# Mutating a minibinder against a LuxR-type domain

A phenylalanine on one of the target's helices marks the site studied here, with small and aliphatic residues beside it and charged ones farther out. The target is an HTH luxR-type domain-containing protein from unclassified Candidatus Gastranaerophilales, possibly just one domain of it, and the binder has 81 residues.

Target sequence: MLGHEITNVKRENSKSILTGRELEYLSLASIGCENKMIGTILTVSKATVKKTFETVFVKLHARNRAHAVTIAFVHNILSEEIIRNITDKYSEKLQKYFYQD

Starting binder: MSKEEFRKLLGKESSKKIIKVYKDIFNNLVAEASPEGRKALEEEYAKFLKEAKKSPSKTLEFYIKAMERLVKIFLEGEKKQ

Predicted structure:
């Protein structure tokens, strides 16, 4: 894929291409959460986070996390509404993580 | 914690990480953009950095709106080629 990887995601692949859970991982990544933080927020192991992103990268034809987030925004797989919904859903765990009491 | 307090906390705690993600996304888009699109993307990127550095607690708010603009600029540049 040379030169147009971001725009070449096929339309059939954009229909519910990511599961709701996979969207949660990608949404947290889009605001800069690292694997350790994502694992804490979603109550899964760091290994599970890594494995889940490998699946996401295959589904989006992404080379890495930043590329996956880019593709997702370009194709409306991620949006303001989705990110707000996910961060609201996990607001208590996000607060707990930042305070770490 | 109120939702308002949470949004400020999230913005402040994530500000540097969000700026890094935005930079990486910008670089991905510029790598595939037309010459005309690249210039417009660079202008939007600079605008976001200025806004985010001025008000770290609002970085998440700025990021969401800036991503919509960045994608729109990129796609419009692709159509004009």
């Amino acid at each position: 894929m040379l030169g147009h990887e971001i725009t070449n995601v096929k339309r059939e692949n954009s229909k519910s291409i990511l599961t709701g859970r996979e969207l949660e991982y990608l949404s947290l990544a889009s605001i800069g959460c690292e694997n350790k933080m994502i694992g804490t927020i979603l109550t899964v192991s760091k290994a599970t986070v890594k494995k889940t992103f490998e699946t996401v990268f295959v589904k989006l034809h992404a080379r890495n996390r930043a590329h996956a987030v880019t593709i997702a925004f370009v194709h409306n797989i991620l949006s303001e509404e989705i990110i707000r919904n996910i961060t609201d859903k996990y607001s208590e765990k996000l607060q707990k993580y930042f305070y770490q009491d | 914690m109120s939702k308002e307090e949470f949004r400020k906390l999230l913005g402040k705690e994530s500000s540097k990480k969000i700026i890094k993600v935005y930079k990486d996304i910008f670089n991905n888009l510029v790598a595939e953009a037309s010459p005309e699109g690249r210039k417009a993307l660079e202008e939007e990127y600079a605008k976001f950095l200025k806004e985010a550095k001025k008000s770290p607690s609002k970085t998440l708010e700025f990021y969401i709106k800036a991503m919509e603009r960045l994608v729109k600029i990129f796609l419009e540049g692709e159509k004009k080629q």

All structures and effects here are computed, so a prediction rather than a laboratory experiment settles each outcome. Every variant is a mutation of the binder, made from and compared with the reference, meaning the best design so far.

## 1. E32K

Q: What does reversing the charge at position 32, in the binder's first helix, do?

A: It is expected to reduce affinity greatly. E32 lies against target G3, E5 and I6 and hydrogen-bonds to the I6 backbone. Lysine might seem a better neighbour for the acidic E5, but it finds no stable contact, and binder N28 also loses hold of target T70. The backbone bond, which a lysine side chain cannot accept, probably outweighs the repulsion.

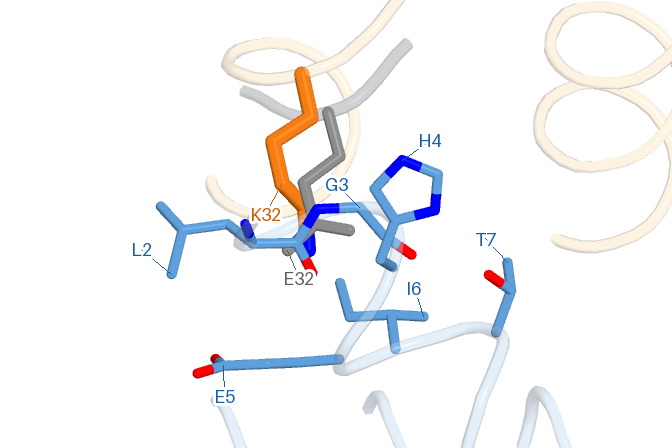
E32K near target G3, E5 and I6, with the old side chain in gray, the new one in orange and target residues in blue. Here and below, any dashes link polar atoms that lie close in one sampled model; the text goes by what most predictions agree on, which may be fewer bonds.

## 2. I25R

Q: How does arginine fare in place of I25, also in the first helix?

A: The calculation strongly disfavors it. I25 rests on target V69, T70 and F73, a largely nonpolar patch. The variant cannot be placed reliably, so its contacts are unknown, but burying a charge there is likely to be costly.

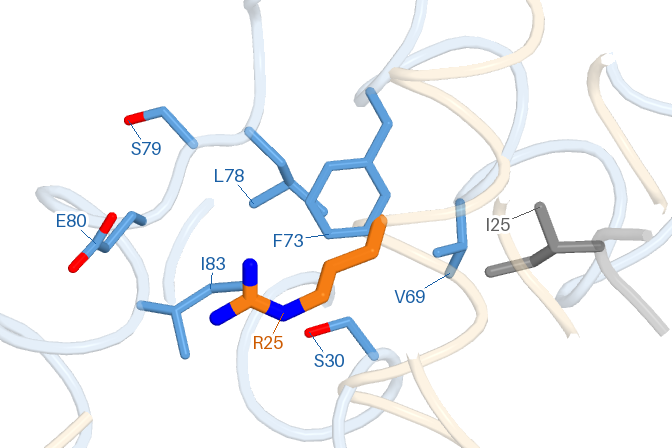
I25R laid onto the earlier pose, with target S30, V69, F73 and E80.

## 3. F6K

Q: What follows when F6, in the binder's N-terminal loop, becomes lysine?

A: The mutation is predicted to boost binding, and this variant becomes the reference. F6 touches target T87, S91, L94 and Q95, whereas K6 has no lasting partner. Nearby, binder K8 gains a salt bridge to target D88, L10 meets target Y99, and S14 bonds to the target's F98 backbone. Binder R7 also stops crowding the like-charged target R84. The benefit seems to come from the loop settling differently.

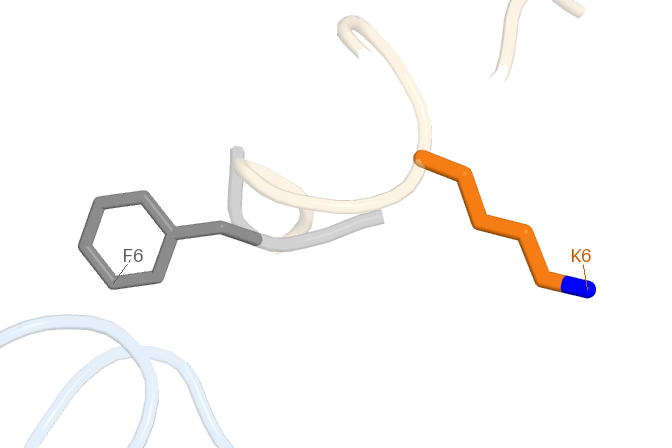
F6K with the old binder laid onto the new pose, and no target residue near enough to draw.

## 4. D24Y

Q: What is the effect of tyrosine at position 24 of the first helix?

A: The predicted effect is strongly negative. Both side chains touch target A66. Farther off, the binder's K8 salt bridge and S14 bond to target F98 disappear, while L9 and L10 gain packing. The ring may be too bulky here, though the local contacts do not explain so large a loss.

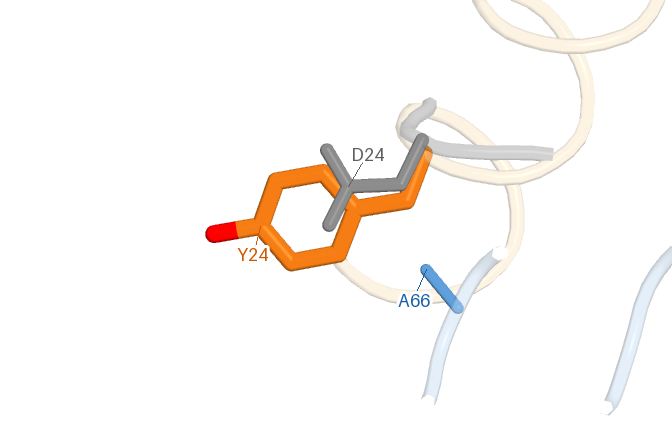
D24Y beside target A66.

## 5. L9K

Q: And if L9, in the N-terminal loop, becomes lysine?

A: Predicted affinity hardly changes. Either residue only grazes target Y99, so the position is probably exposed enough to take a charge. The salt bridge from binder K8 to target D88 vanishes here too, suggesting it is dispensable.

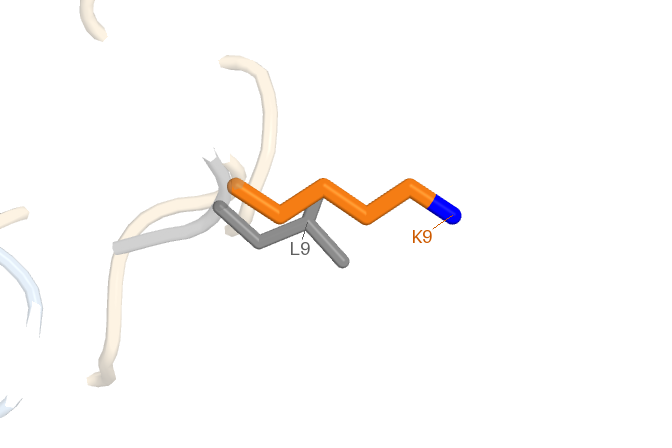
L9K, with no target residue near enough to draw.

## 6. F74Q

Q: How does glutamine compare with F74 in the binder's third helix?

A: It is predicted to diminish binding sharply. The ring lies on target T7 and V74, while glutamine holds on to nothing. The binder shifts, and its I25 trades target T70 for A66. A large nonpolar side chain appears to keep this end seated.

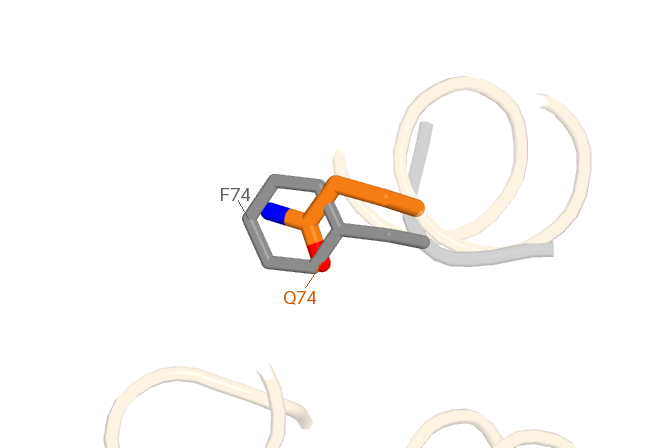
F74Q with the old binder laid onto the new pose, and no target residue near enough to draw.

## 7. N28S

Q: What happens when N28, in the first helix, is shortened to serine?

A: Affinity is expected to fall. N28 both hydrogen-bonds to target T70 and sits snugly against it. Serine is also polar, but only brushes target I6 and T70, and is probably too small to fill the space.

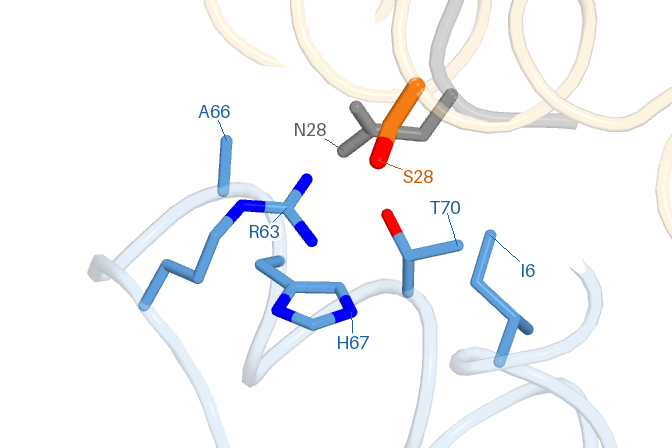
N28S among target I6, A66, H67 and T70.

## 8. E32K

Q: What does the charge reversal at position 32 do with F6K present?

A: Again, the calculation heavily disfavors it. In this reference, E32 lies along target G3 through I6 and bonds to the backbone of E5 and I6. K32 gives all this up for a glancing touch on target H67, supporting the idea that the carboxylate anchors that backbone.

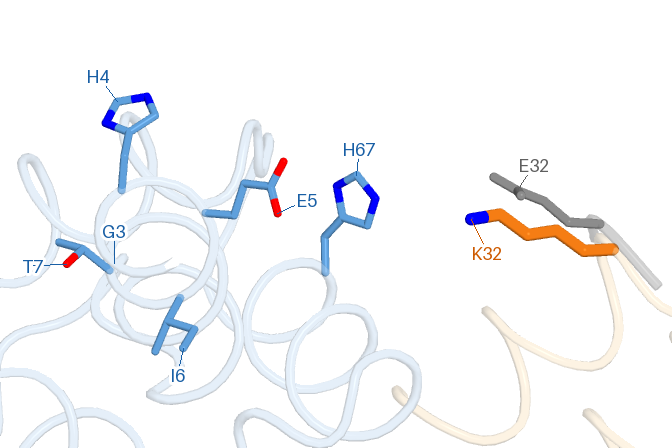
E32K with target G3, H4, E5, I6 and H67.

## 9. L29Y

Q: How does the design respond to tyrosine at position 29 of the first helix?

A: A large drop in affinity is predicted. L29 contacts target I6 and T70, but Y29 keeps only T70. The binder moves, and its D24 leaves target A66. The longer, rigid, hydroxyl-tipped side chain plausibly cannot fit where leucine does.

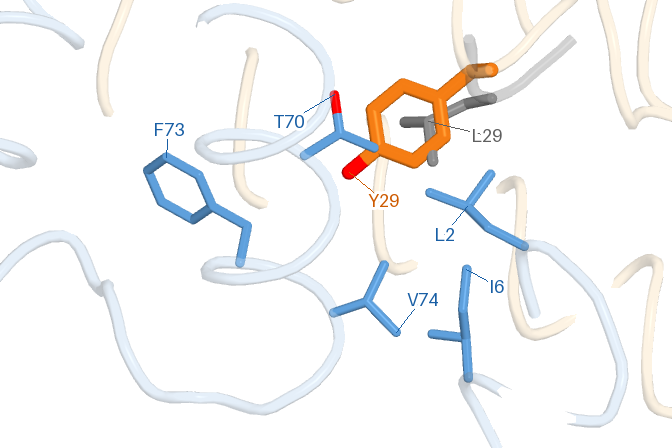
L29Y near target I6, T70, F73 and V74.

## 10. N28T

Q: What does threonine do at position 28?

A: The predicted effect is neutral. T28 loses the hydrogen bond to target T70 but rests against both T70 and H67. Since threonine has a methyl group that serine lacks, close packing may matter more here than that bond.

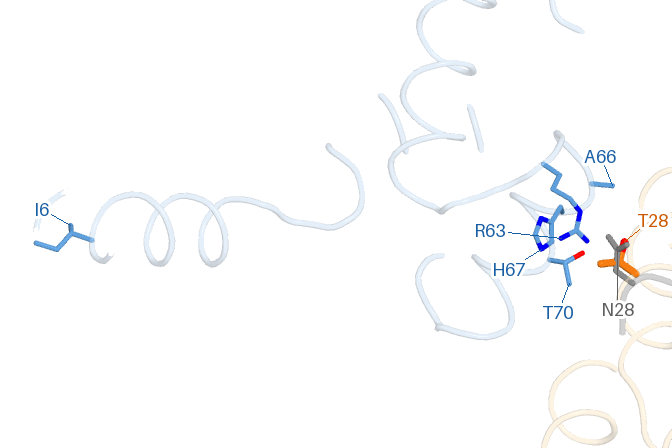
N28T among target A66, H67 and T70.

## 11. I64W

Q: What comes of tryptophan at position 64, in the third helix?

A: Binding is expected to stay about the same. I64 contacts target E80, I83 and R84. W64 keeps E80 and I83 and reaches I31 and F73, but leaves R84, and binder E61 loses its salt bridge to that arginine. Gains and losses may cancel.

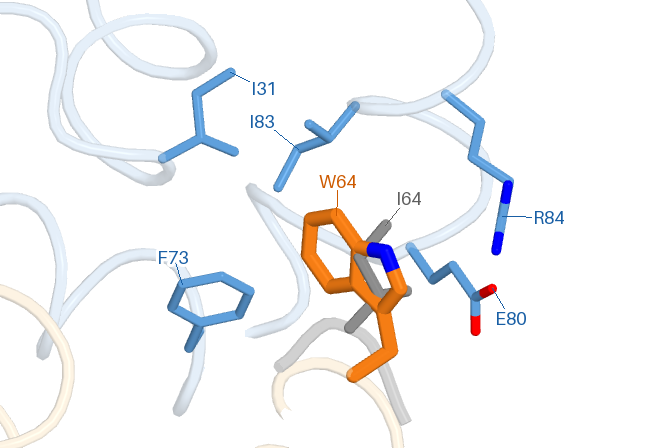
I64W with target I31, F73, E80, I83 and R84.

## 12. I64F

Q: And phenylalanine at the same position?

A: This mutation is expected to enhance affinity, making F6K/I64F the reference. F64 keeps isoleucine's partners, target E80, I83 and R84. Binder Y63 now packs against target F73 instead of S30, and binder E68 no longer crowds the like-charged target E80. A single ring may cover I83 and the nonpolar stems of E80 and R84 well, whereas tryptophan sits differently.

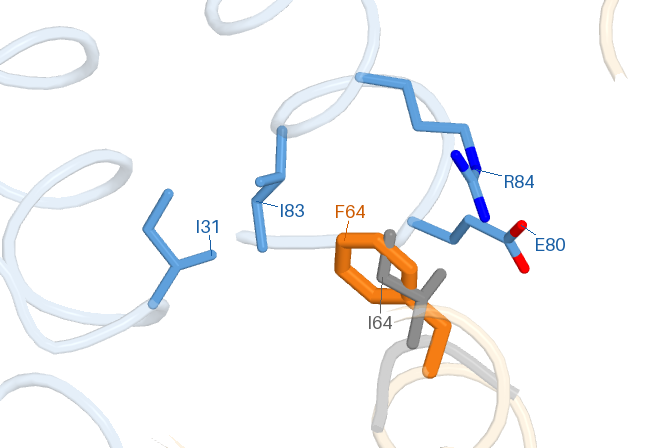
I64F with target I31, E80, I83 and R84.

## 13. N28P

Q: How does proline fare at position 28?

A: The calculation disfavors it. In this reference, N28 bonds to target T70 and the A66 backbone. P28 makes only faint contact with target I6 and T70, while binder D24 loses target A66 and I25 loses target F73. Like serine, proline seems to leave the space unfilled, and it may also distort the helix.

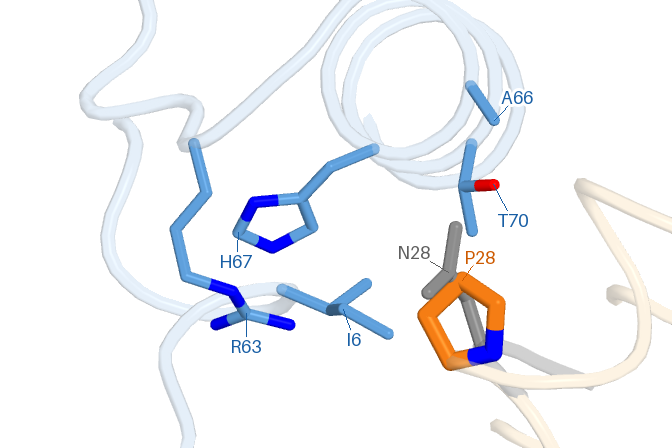
N28P among target I6, A66, H67 and T70.

## 14. I18Y

Q: What is the result of exchanging I18, in the first helix, for tyrosine?

A: The predicted effect is negative. Both residues touch target I31, and the binder's loop gains bonds to target Q95 and Q100. However, hydrogen bonds from binder G11, N28 and Y63 to target Y99, T70 and S30, respectively, are lost. The extra bulk may unsettle the wider interface.

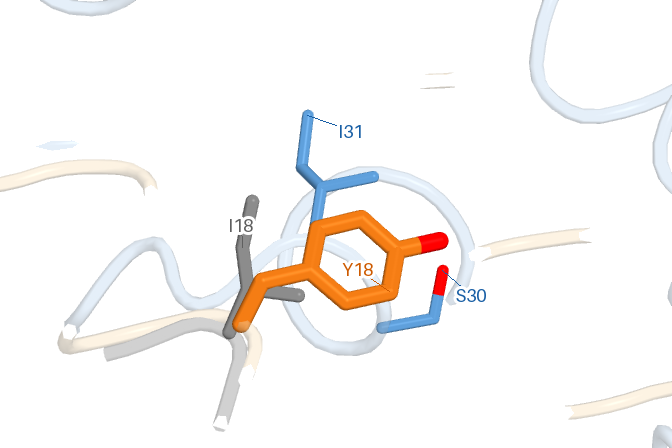
I18Y beside target S30 and I31.

## 15. K17R

Q: What does arginine do in place of K17, in the first helix?

A: Computed binding is essentially unchanged. Both lie against target G32, and either long, positive side chain appears to serve.

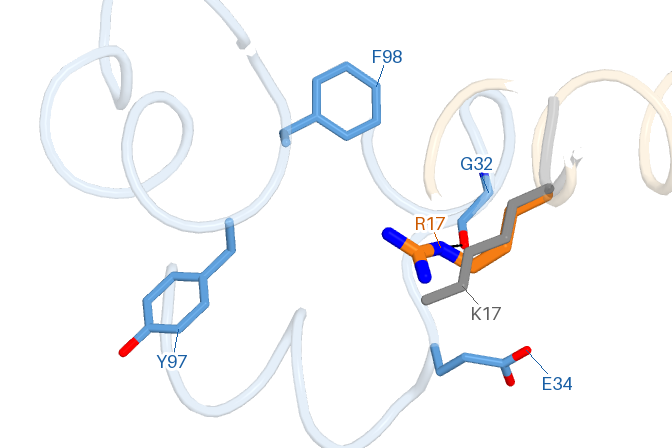
K17R near target G32, E34, Y97 and F98.

## 16. E13D

Q: What follows from shortening E13, early in the first helix, to aspartate?

A: Little change in affinity is expected. The contact with target D101 becomes marginal, and this meeting of acidic residues probably contributes little anyway.

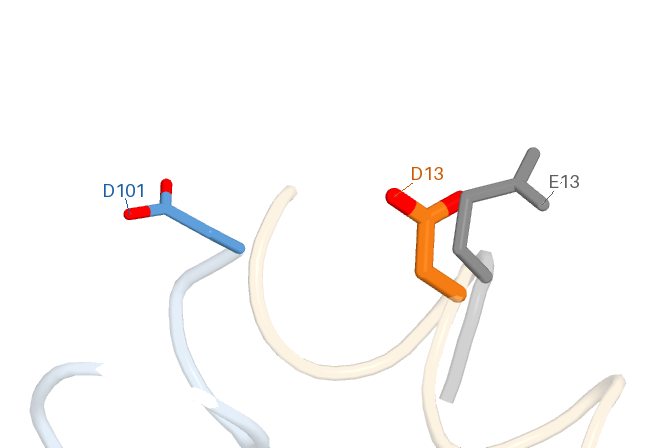
E13D beside target D101.

## 17. E61Q

Q: What happens when E61, in the third helix, loses its charge?

A: The calculation shows no real preference. In this reference, E61 only skims target R84, and Q61 has no persistent partner, so there seems to be little to lose.

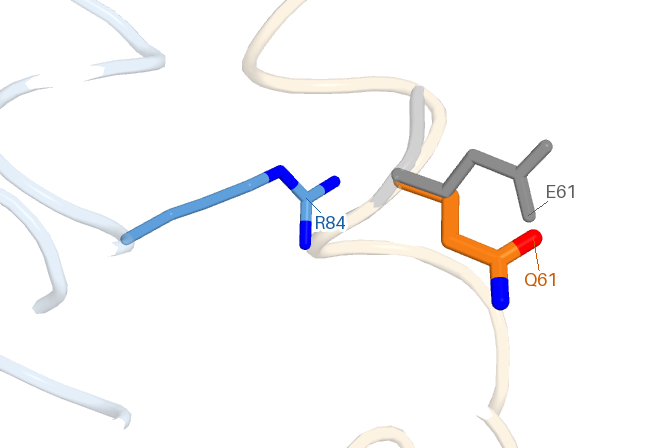
E61Q beside target R84.

## 18. D24A

Q: How does alanine compare with aspartate at position 24?

A: Predicted affinity stays level, although alanine scarcely reaches target A66. Taken with D24Y, this suggests that the position needs no charge but has limited room.

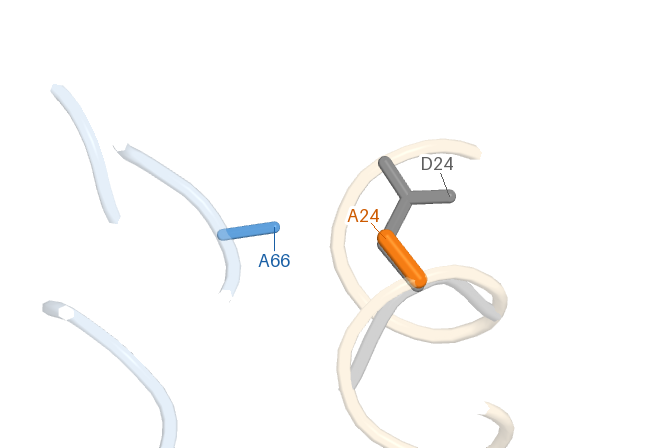
D24A beside target A66.

## 19. S14M

Q: What does methionine bring to position 14 of the first helix?

A: The predicted effect is negligible. S14 hydrogen-bonds to the target's F98 backbone and to D101. M14 instead packs against target G32, M37 and F98. Binder K17 gains a salt bridge to target E34, while G11 loses its backbone bond to target Y99. New packing appears to offset the lost hydrogen bonds.

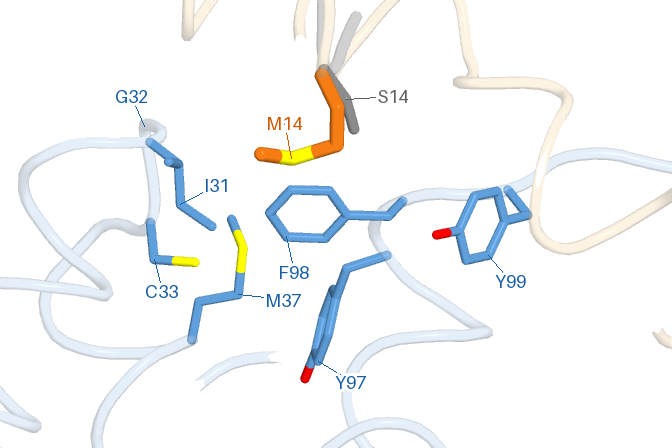
S14M with target G32, M37, F98 and Y99.

## What the predictions favor

The best design overall is F6K/I64F, which ranks above the start and has a confidently predicted interface.

Its sequence: MSKEEKRKLLGKESSKKIIKVYKDIFNNLVAEASPEGRKALEEEYAKFLKEAKKSPSKTLEFYFKAMERLVKIFLEGEKKQ

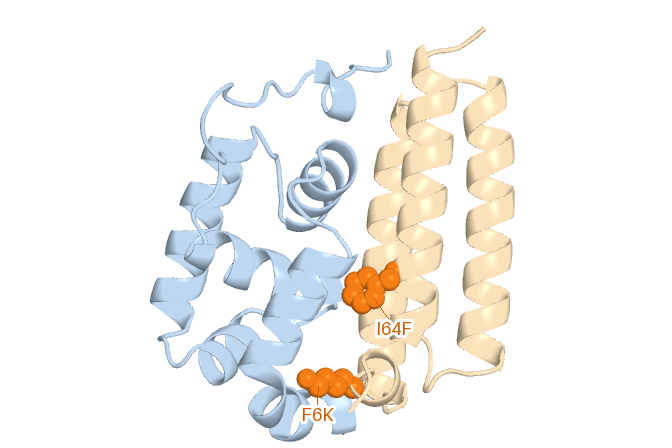
The final complex, with the target in pale blue, the binder in pale orange and the mutated side chains as orange spheres.

The predictions favor a nonpolar core on target V69, T70, F73 and V74. The binder supplies it with aliphatic I25 and L29 and aromatic F74, alongside Y63 and the untested M67 and V71. Flanking this core, I18 suits target I31, and phenylalanine is the best residue tried at position 64, against target E80, I83 and R84.

Among the binder's polar positions, 32 calls for glutamate to accept hydrogen bonds from the target's N-terminal backbone, despite the nearby target E5. Position 28 needs a close fit against target T70, from asparagine or threonine. Lysine is preferred to phenylalanine at loop position 6, apparently indirectly, and positions 9, 13, 14, 17 and 61 tolerate the mutations tried.

The calculation argues against arginine at 25, lysine at 32, glutamine at 74, serine or proline at 28, and the bulk of tyrosine at 18, 24 or 29.